# Side-chain substitutions in a nanobody against an acyl carrier protein

The starting design was a 116-residue nanobody modelled against a largely helical acyl carrier protein from Fibrobacterota. All structures and effects described here came from computational prediction, and none was measured. Residues are numbered sequentially along each chain, without an antibody numbering scheme.

Target: MDLPSDEQLLERVQNVAIEILKVKREEVTSGAKFIDDLGADSLDKVTLLMALEDEFKESISDEEAKELTTVGSTVDFIKRKIGGIKQ

Starting nanobody: QVQLQESGGGLVQAGGSLRLSCAASGNISSFDFMGWYRQAPGKEREFVAGIYGDRTFYADSVKGRFTISRDNAKNTVYLQMNSLKPEDTAVYYCAARLKDERGNYWGQGTQVTVSS

Predicted complex (target, then binder):
């Protein structure tokens, strides 16, 4: 069973954010907020969620989506989802 | 310069059906996302259904009842709404975003009212 490393998860989330939000990699830090720092509006946010579901082959419920406010919180969520660990 | 025009809203009884249409002025293939949001009185606008690439996505509250589709030849996205509930009462907005540059577009909205 090949689980991605934290670094690989971060890179994949960053790549999705760069593609969807049209931002530079150096802007997509772990603490970067999608709305306040990266300029996402509500349509961008939904599109980002769809791209993340496609990238990781995981479904994201409406309730779960509320915690995905930063790059880092998104990585943490994906890590829990893929690893099957609830925190 | 993209314009989105919704149609198909109206008044319907609970349990009924409506089909919304959203016609785009321009090539629909230039969008990576097309979809629907809704806003009920006193509430925030919320996602309903969308098409991203070749995949469809639905809010949890509408899964199994609503179906989104598109017709590229007509530059049109449809929302088939079945088993409507009073809670579905809202203004429904078509939304689209450009694939290769920043550009998000919204329609003017169409009212859907579901009576009990």
């Amino acid at each position: 069973m090949d689980l991605p490393s934290d670094e690989q998860l971060l890179e994949r989330v960053q790549n999705v954010a760069i593609e969807i939000l049209k931002v530079k990699r150096e802007e997509v830090t772990s603490g970067a907020k999608f709305i306040d720092d990266l300029g996402a509006d509500s349509l961008d946010k939904v599109t980002l969620l769809m791209a993340l579901e496609d990238e990781f082959k995981e479904s994201i419920s409406d309730e779960e989506a509320k915690e995905l406010t930063t790059v880092g919180s998104t990585v943490d969520f994906i890590k829990r989802k893929i690893g099957g660990i609830k925190q | 310069q993209v314009q989105l025009q919704e149609s198909g809203g109206g008044l319907v009884q609970a349990g009924g059906s409506l089909r919304l249409s959203c016609a785009a002025s321009g090539n629909i293939s230039s969008f990576d996302f097309m979809g629907w949001y809704r806003q009920a009185p006193g509430k925030e606008r919320e996602f309903v259904a969308g098409i991203y690439g070749d995949r469809t996505f639905y809010a949890d509250s509408v899964k199994g009842r609503f179906t989104i589709s598109r017709d590229n030849a007509k530059n049109t996205v449809y929302l088939q709404m079945n088993s409507l509930k009073p809670e579905d009462t809202a203004v429904y907005y078509c939304a689209a975003r450009l694939k290769d540059e920043r550009g998000n577009y919204w329609g003017q909205g169409t009212q859907v009212t579901v009576s009990s």

The nanobody covered a hydrophobic patch formed by target Leu43, Val46 and Met50, using framework residues together with Phe33 of CDR1, Tyr52 and Phe57 of CDR2, and part of CDR3. At the edges, its Arg55 and Arg97 formed salt bridges with target Asp54 and Asp44, respectively. Each variant was compared with the best design so far, called the current lead.

1. R97P was predicted to be severely damaging. In CDR3, Arg97 had paired with target Asp44, hydrogen-bonded to the Ile20 backbone and lain against Leu43 and Thr47. Proline lacks that charge and reach and also constrains the loop, which may explain why no reliable complex emerged.

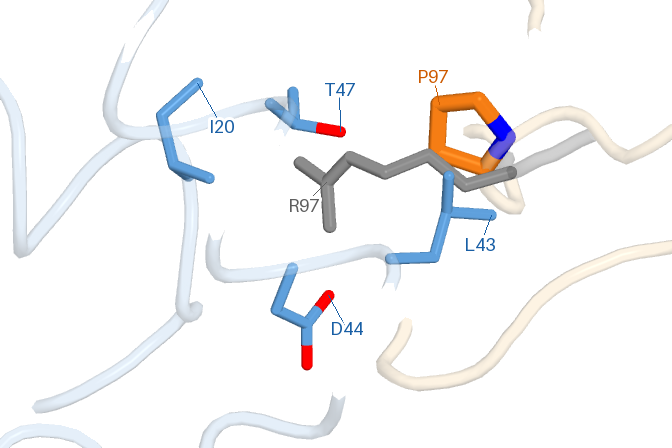
R97P is shown with target Ile20, Leu43, Asp44 and Thr47, with the old side chain gray, the new one orange and target residues blue. Only one of the repeated predictions is pictured each time, with dashes for its possible hydrogen bonds; the discussion ignores those that don't recur across predictions.

2. G50Q underperformed in silico. Gly50 of CDR2 had only grazed target Met50. Glutamine added a hydrogen bond to target Thr47, but binder Phe33, Tyr52 and Arg97 each lost some packing, suggesting that it crowded its neighbours.

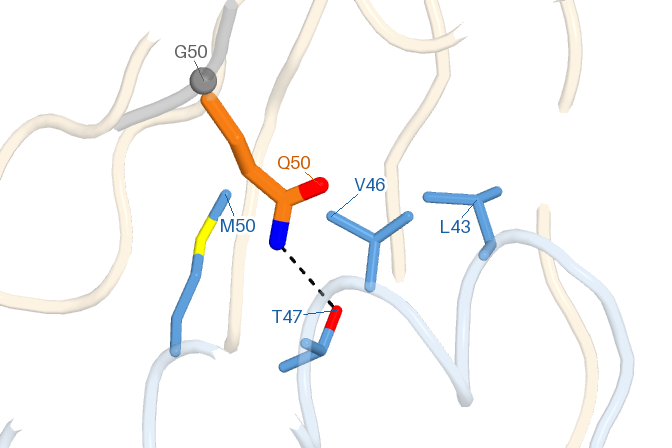
G50Q is shown with target Leu43, Val46, Thr47 and Met50.

3. A95V was predicted to be tolerated, with no net gain. At the base of CDR3, valine rested on target Leu43 as alanine had. Binder Tyr37 gained a hydrogen bond to target Ser42, while binder Asn104 lost one to Asp44.

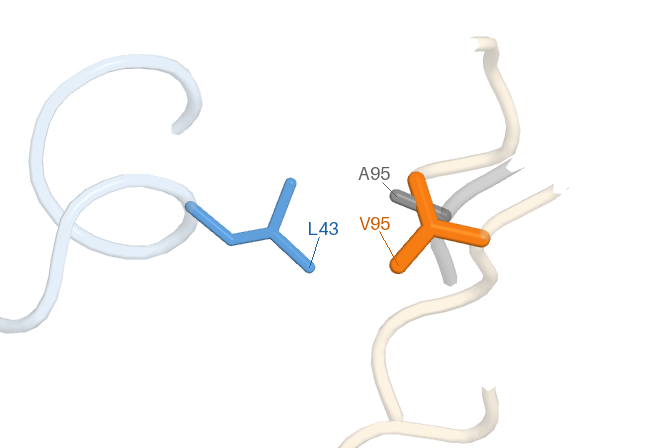
A95V is shown with target Leu43.

4. With G50F, predicted binding was far weaker. No dependable pose was found, probably because a rigid ring could not fit where glycine had sat beside target Met50.

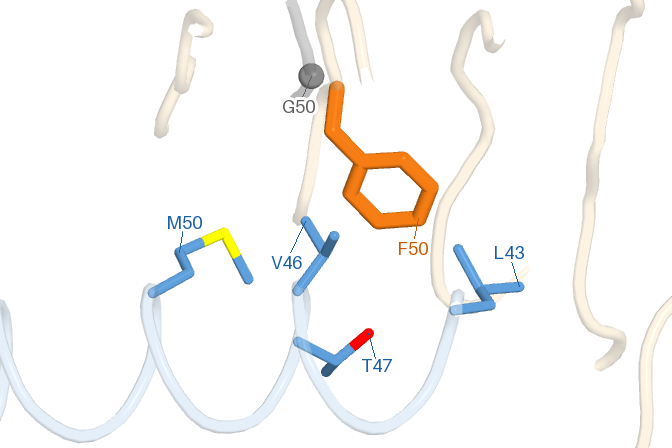
G50F is shown with target Leu43, Val46, Thr47 and Met50.

5. D100I left predicted binding about the same. Both aspartate and isoleucine merely brushed target Lys22, so the charge at this CDR3 position appeared to contribute little.

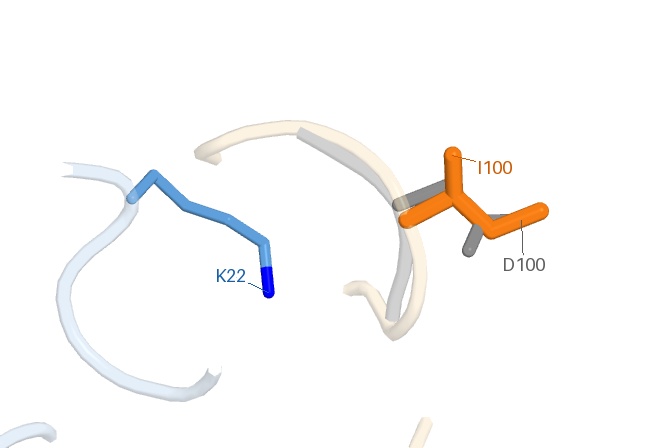
D100I is shown with target Lys22.

6. F33Y+Y52P+R55G was much less likely to bind, by the model. Phe33 had covered target Leu43 and Met50, Tyr52 had spanned Ile20, Thr47, Met50 and Ala51, and Arg55 had paired with Asp54. The variant could not be placed with confidence. Losing a ring and a salt bridge was a plausible cause, but the individual effects could not be separated.

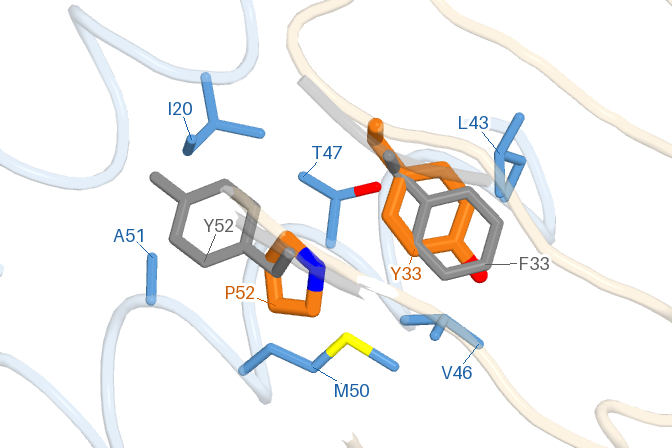
F33Y and Y52P are shown with target Ile20, Leu43, Val46, Thr47, Met50 and Ala51.

7. Y52F+F57L+E101W was predicted to be harmful. In CDR2, Phe52 lacked the tyrosine's contact with target Ile20, and Leu57 kept target Met50 but no longer reached Glu53. In CDR3, tryptophan skimmed target Lys22 just as glutamate had. This variant alone could not show which change mattered.

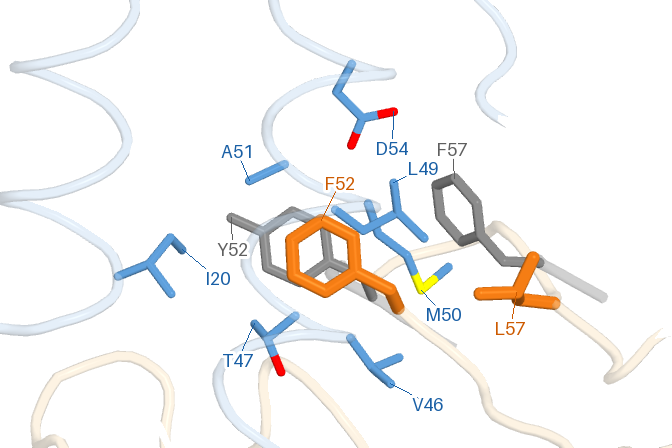
Y52F and F57L are shown with target Ile20, Val46, Thr47, Leu49, Met50, Ala51 and Asp54.

8. F57L alone was predicted to be harmless, performing about as well as the current lead. Leucine again touched only target Met50, while binder Arg55 gained a salt bridge to Glu53, perhaps in compensation. The previous loss therefore probably involved Y52F, E101W or the combination.

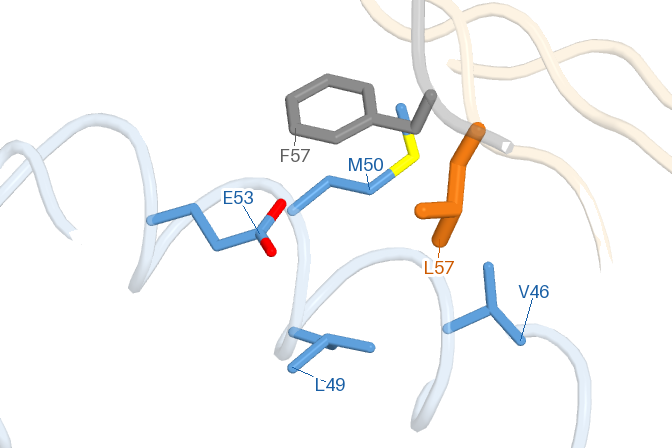
F57L is shown with target Val46, Leu49, Met50 and Glu53.

9. F33L underperformed the current lead in silico. The CDR1 ring had lain across target Leu43 and Met50, and leucine yielded no trustworthy pose. Hydrophobicity alone was apparently insufficient here, possibly because leucine has less reach.

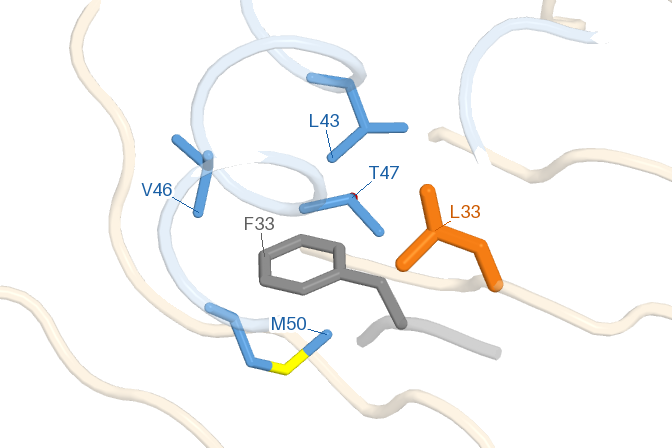
F33L is shown with target Leu43, Val46, Thr47 and Met50.

10. E101I made little difference to predicted binding. Isoleucine, like glutamate, made only glancing contact with target Lys22, consistent with a peripheral position. The starting design remained the current lead.

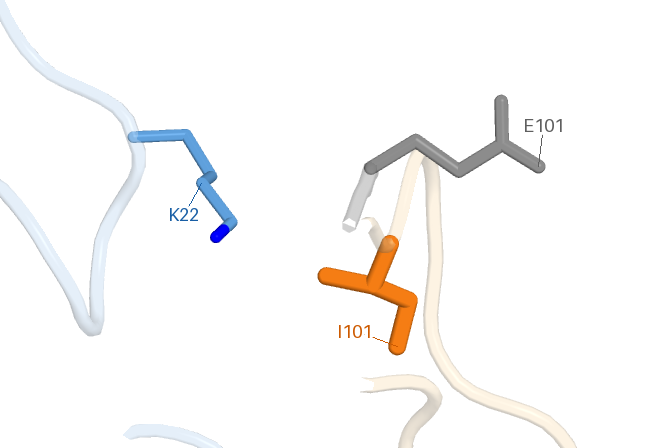
E101I is shown with target Lys22.

11. N104S was predicted to be advantageous and became the current lead. Asn104 of CDR3 had hydrogen-bonded to target Asp41 and Asp44 and touched Leu43, whereas serine kept only the bond to Asp41. The contacts did not explain the gain, although a smaller polar group may have fitted more easily.

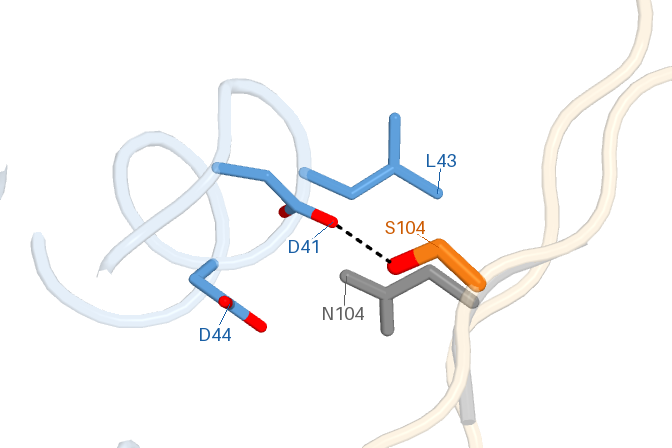
N104S is shown with target Asp41, Leu43 and Asp44.

12. F57R made predicted binding much stronger and was carried forward with N104S. Phenylalanine had rested against target Met50 and Glu53 without complementing the latter's charge. Arginine retained Met50, added packing on Leu49, formed salt bridges with Glu53 and Asp62, and hydrogen-bonded to the Ile60 backbone. It probably suited this boundary because its aliphatic stem could cover hydrophobic surface while its positive tip reached the acidic rim.

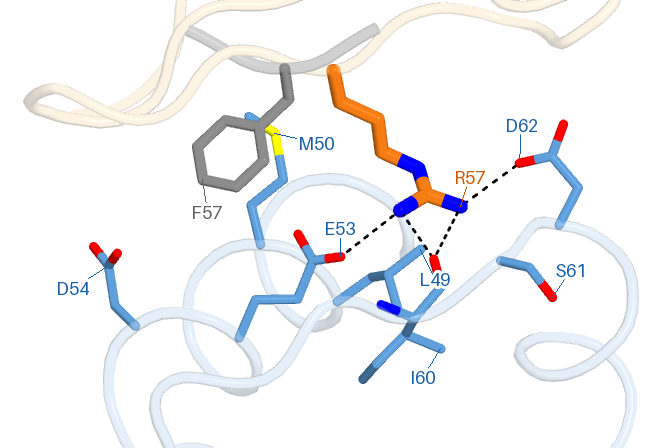
F57R is shown with target Leu49, Met50, Glu53, Asp54, Ile60, Ser61 and Asp62.

13. G50R+E101M+R102H was predicted to be very harmful. Gly50 and Glu101 had scarcely met the target, but Arg102 of CDR3 had paired with target Asp44 and hydrogen-bonded to the backbones of Leu21 and Gly39. No credible pose remained. Crowding at binder position 50 and the loss of Arg102 were both possible causes.

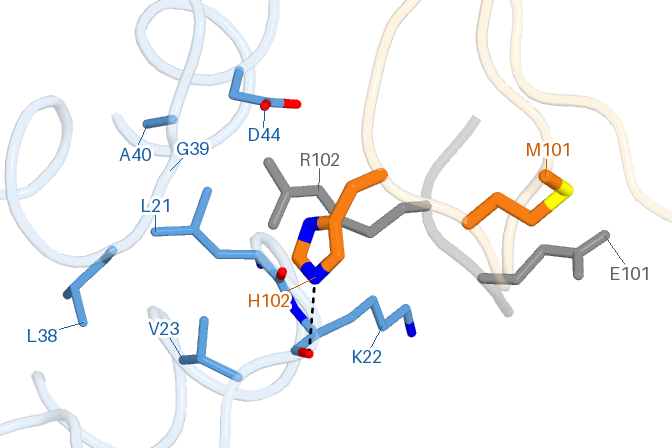
R102H and E101M are shown with target Leu21, Lys22, Val23, Leu38, Gly39, Ala40 and Asp44.

14. R57I+E101Y+R102Q underperformed by a wide margin in silico. Ile57 retained only the contact with target Met50, and Gln102 made no lasting contact. Tyr101 gained hydrogen bonds to target Asp44 and the Gly39 backbone, but these apparently could not offset the lost salt bridges. The result agreed with the benefit of Arg57 without isolating it.

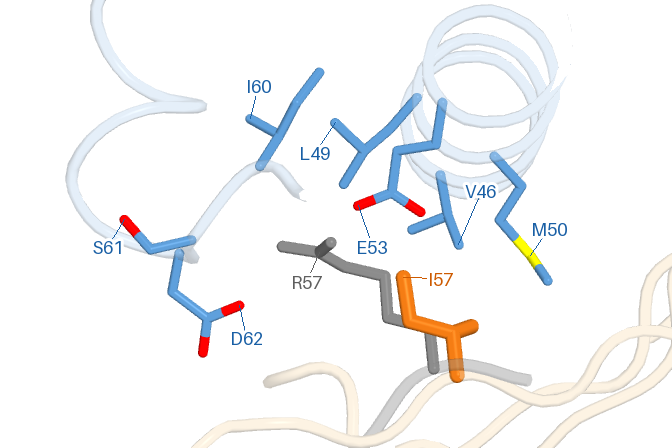
R57I is shown with target Val46, Leu49, Met50, Glu53, Ile60, Ser61 and Asp62.

15. With G50M, predicted binding fell sharply. The new methionine lay against target Val46 and Met50, but binder Phe33 lost contact with target Thr47 and Met50, and binder Tyr52 with Ile20. Even a flexible hydrophobic chain seemed to gain its contacts at its neighbours' expense.

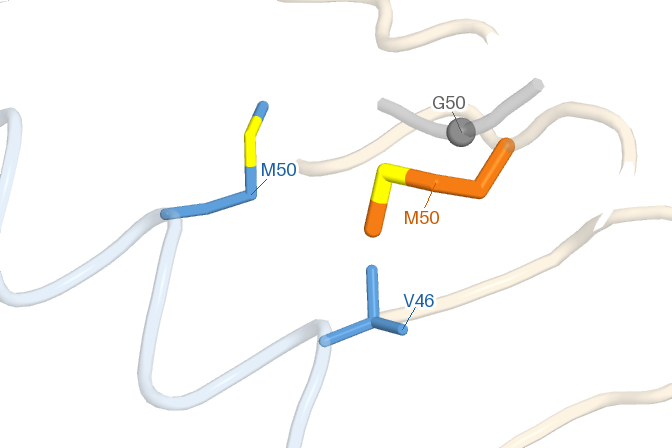
G50M is shown with target Val46 and Met50.

16. F33R+G35A+D100G outperformed the current lead in silico and replaced it. Arg33 gave up the ring's packing on target Val46 and Met50 but kept Leu43 and Thr47, adding a salt bridge to Asp44 and a hydrogen bond to the Ile20 backbone. Ala35 of CDR1 lightly touched target Leu43, where glycine had made no stable contact, and Gly100 lost the marginal contact with Lys22. Binder Tyr52 also gained a hydrogen bond to target Glu19. Arginine's reach and charge offered a plausible explanation, but none of these substitutions was tested alone.

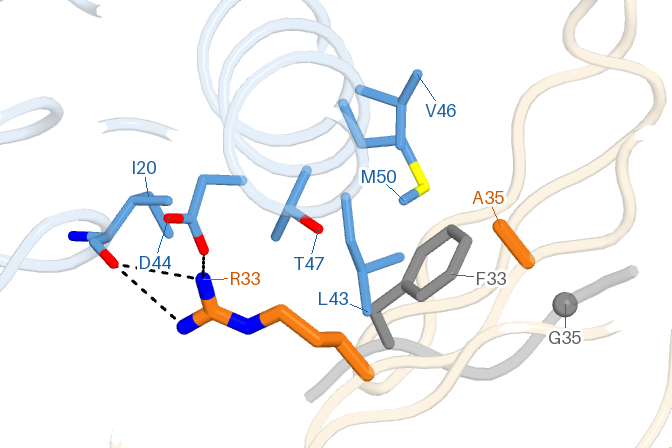
F33R and G35A are shown with target Ile20, Leu43, Asp44, Val46, Thr47 and Met50.

17. G50R alone was predicted to be highly damaging and was not kept. Replacing the glycine beside target Met50 left no convincing pose. As with glutamine, phenylalanine and methionine, lack of room was the likeliest explanation.

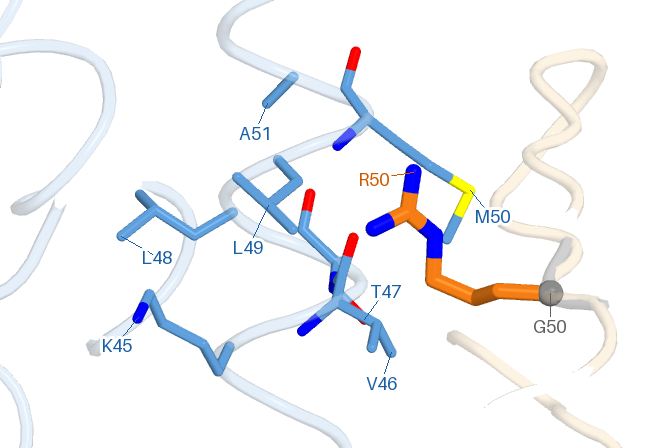
G50R is shown laid onto the earlier design's pose, with target Lys45, Val46, Thr47, Leu48, Leu49, Met50 and Ala51.

The best design overall was variant 16, carrying F33R+G35A+F57R+D100G+N104S. Its interface was modelled with confidence, and its predicted binding was far stronger than that of the starting design.

Final nanobody: QVQLQESGGGLVQAGGSLRLSCAASGNISSFDRMAWYRQAPGKEREFVAGIYGDRTRYADSVKGRFTISRDNAKNTVYLQMNSLKPEDTAVYYCAARLKGERGSYWGQGTQVTVSS

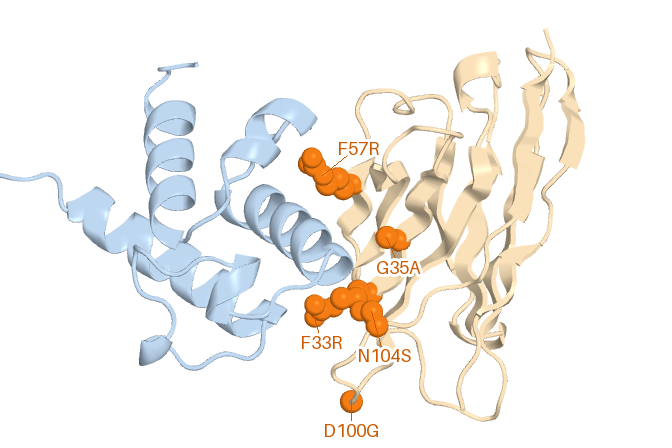
The final complex is shown with the target pale blue, the binder pale orange and side chains that differ from the start as orange spheres.

The predictions favored a binder that covered the target's hydrophobic patch and brought positive charge to its acidic borders. The clearest preference was for arginine at binder position 57, reaching across target Leu49 and Met50 to Glu53 and Asp62. In the final model, binder Arg33 and Arg97 met target Asp44, Arg97 and the small, polar Ser104 engaged Asp41, and Arg55 paired with Asp54. Aromatic binder residues completed the interface, with Tyr37 against target Ser42, Phe47 on Val46, and Tyr52 across Ile20, Thr47 and Met50.

The predictions also favored keeping glycine at binder position 50, where every medium or large side chain tried was unfavorable, whatever its chemistry. They argued against proline at 97 and leucine at 33 and, less directly, against replacing Tyr52 or Arg102. Added hydrophobicity at binder positions 95, 100 and 101 brought no predicted gain.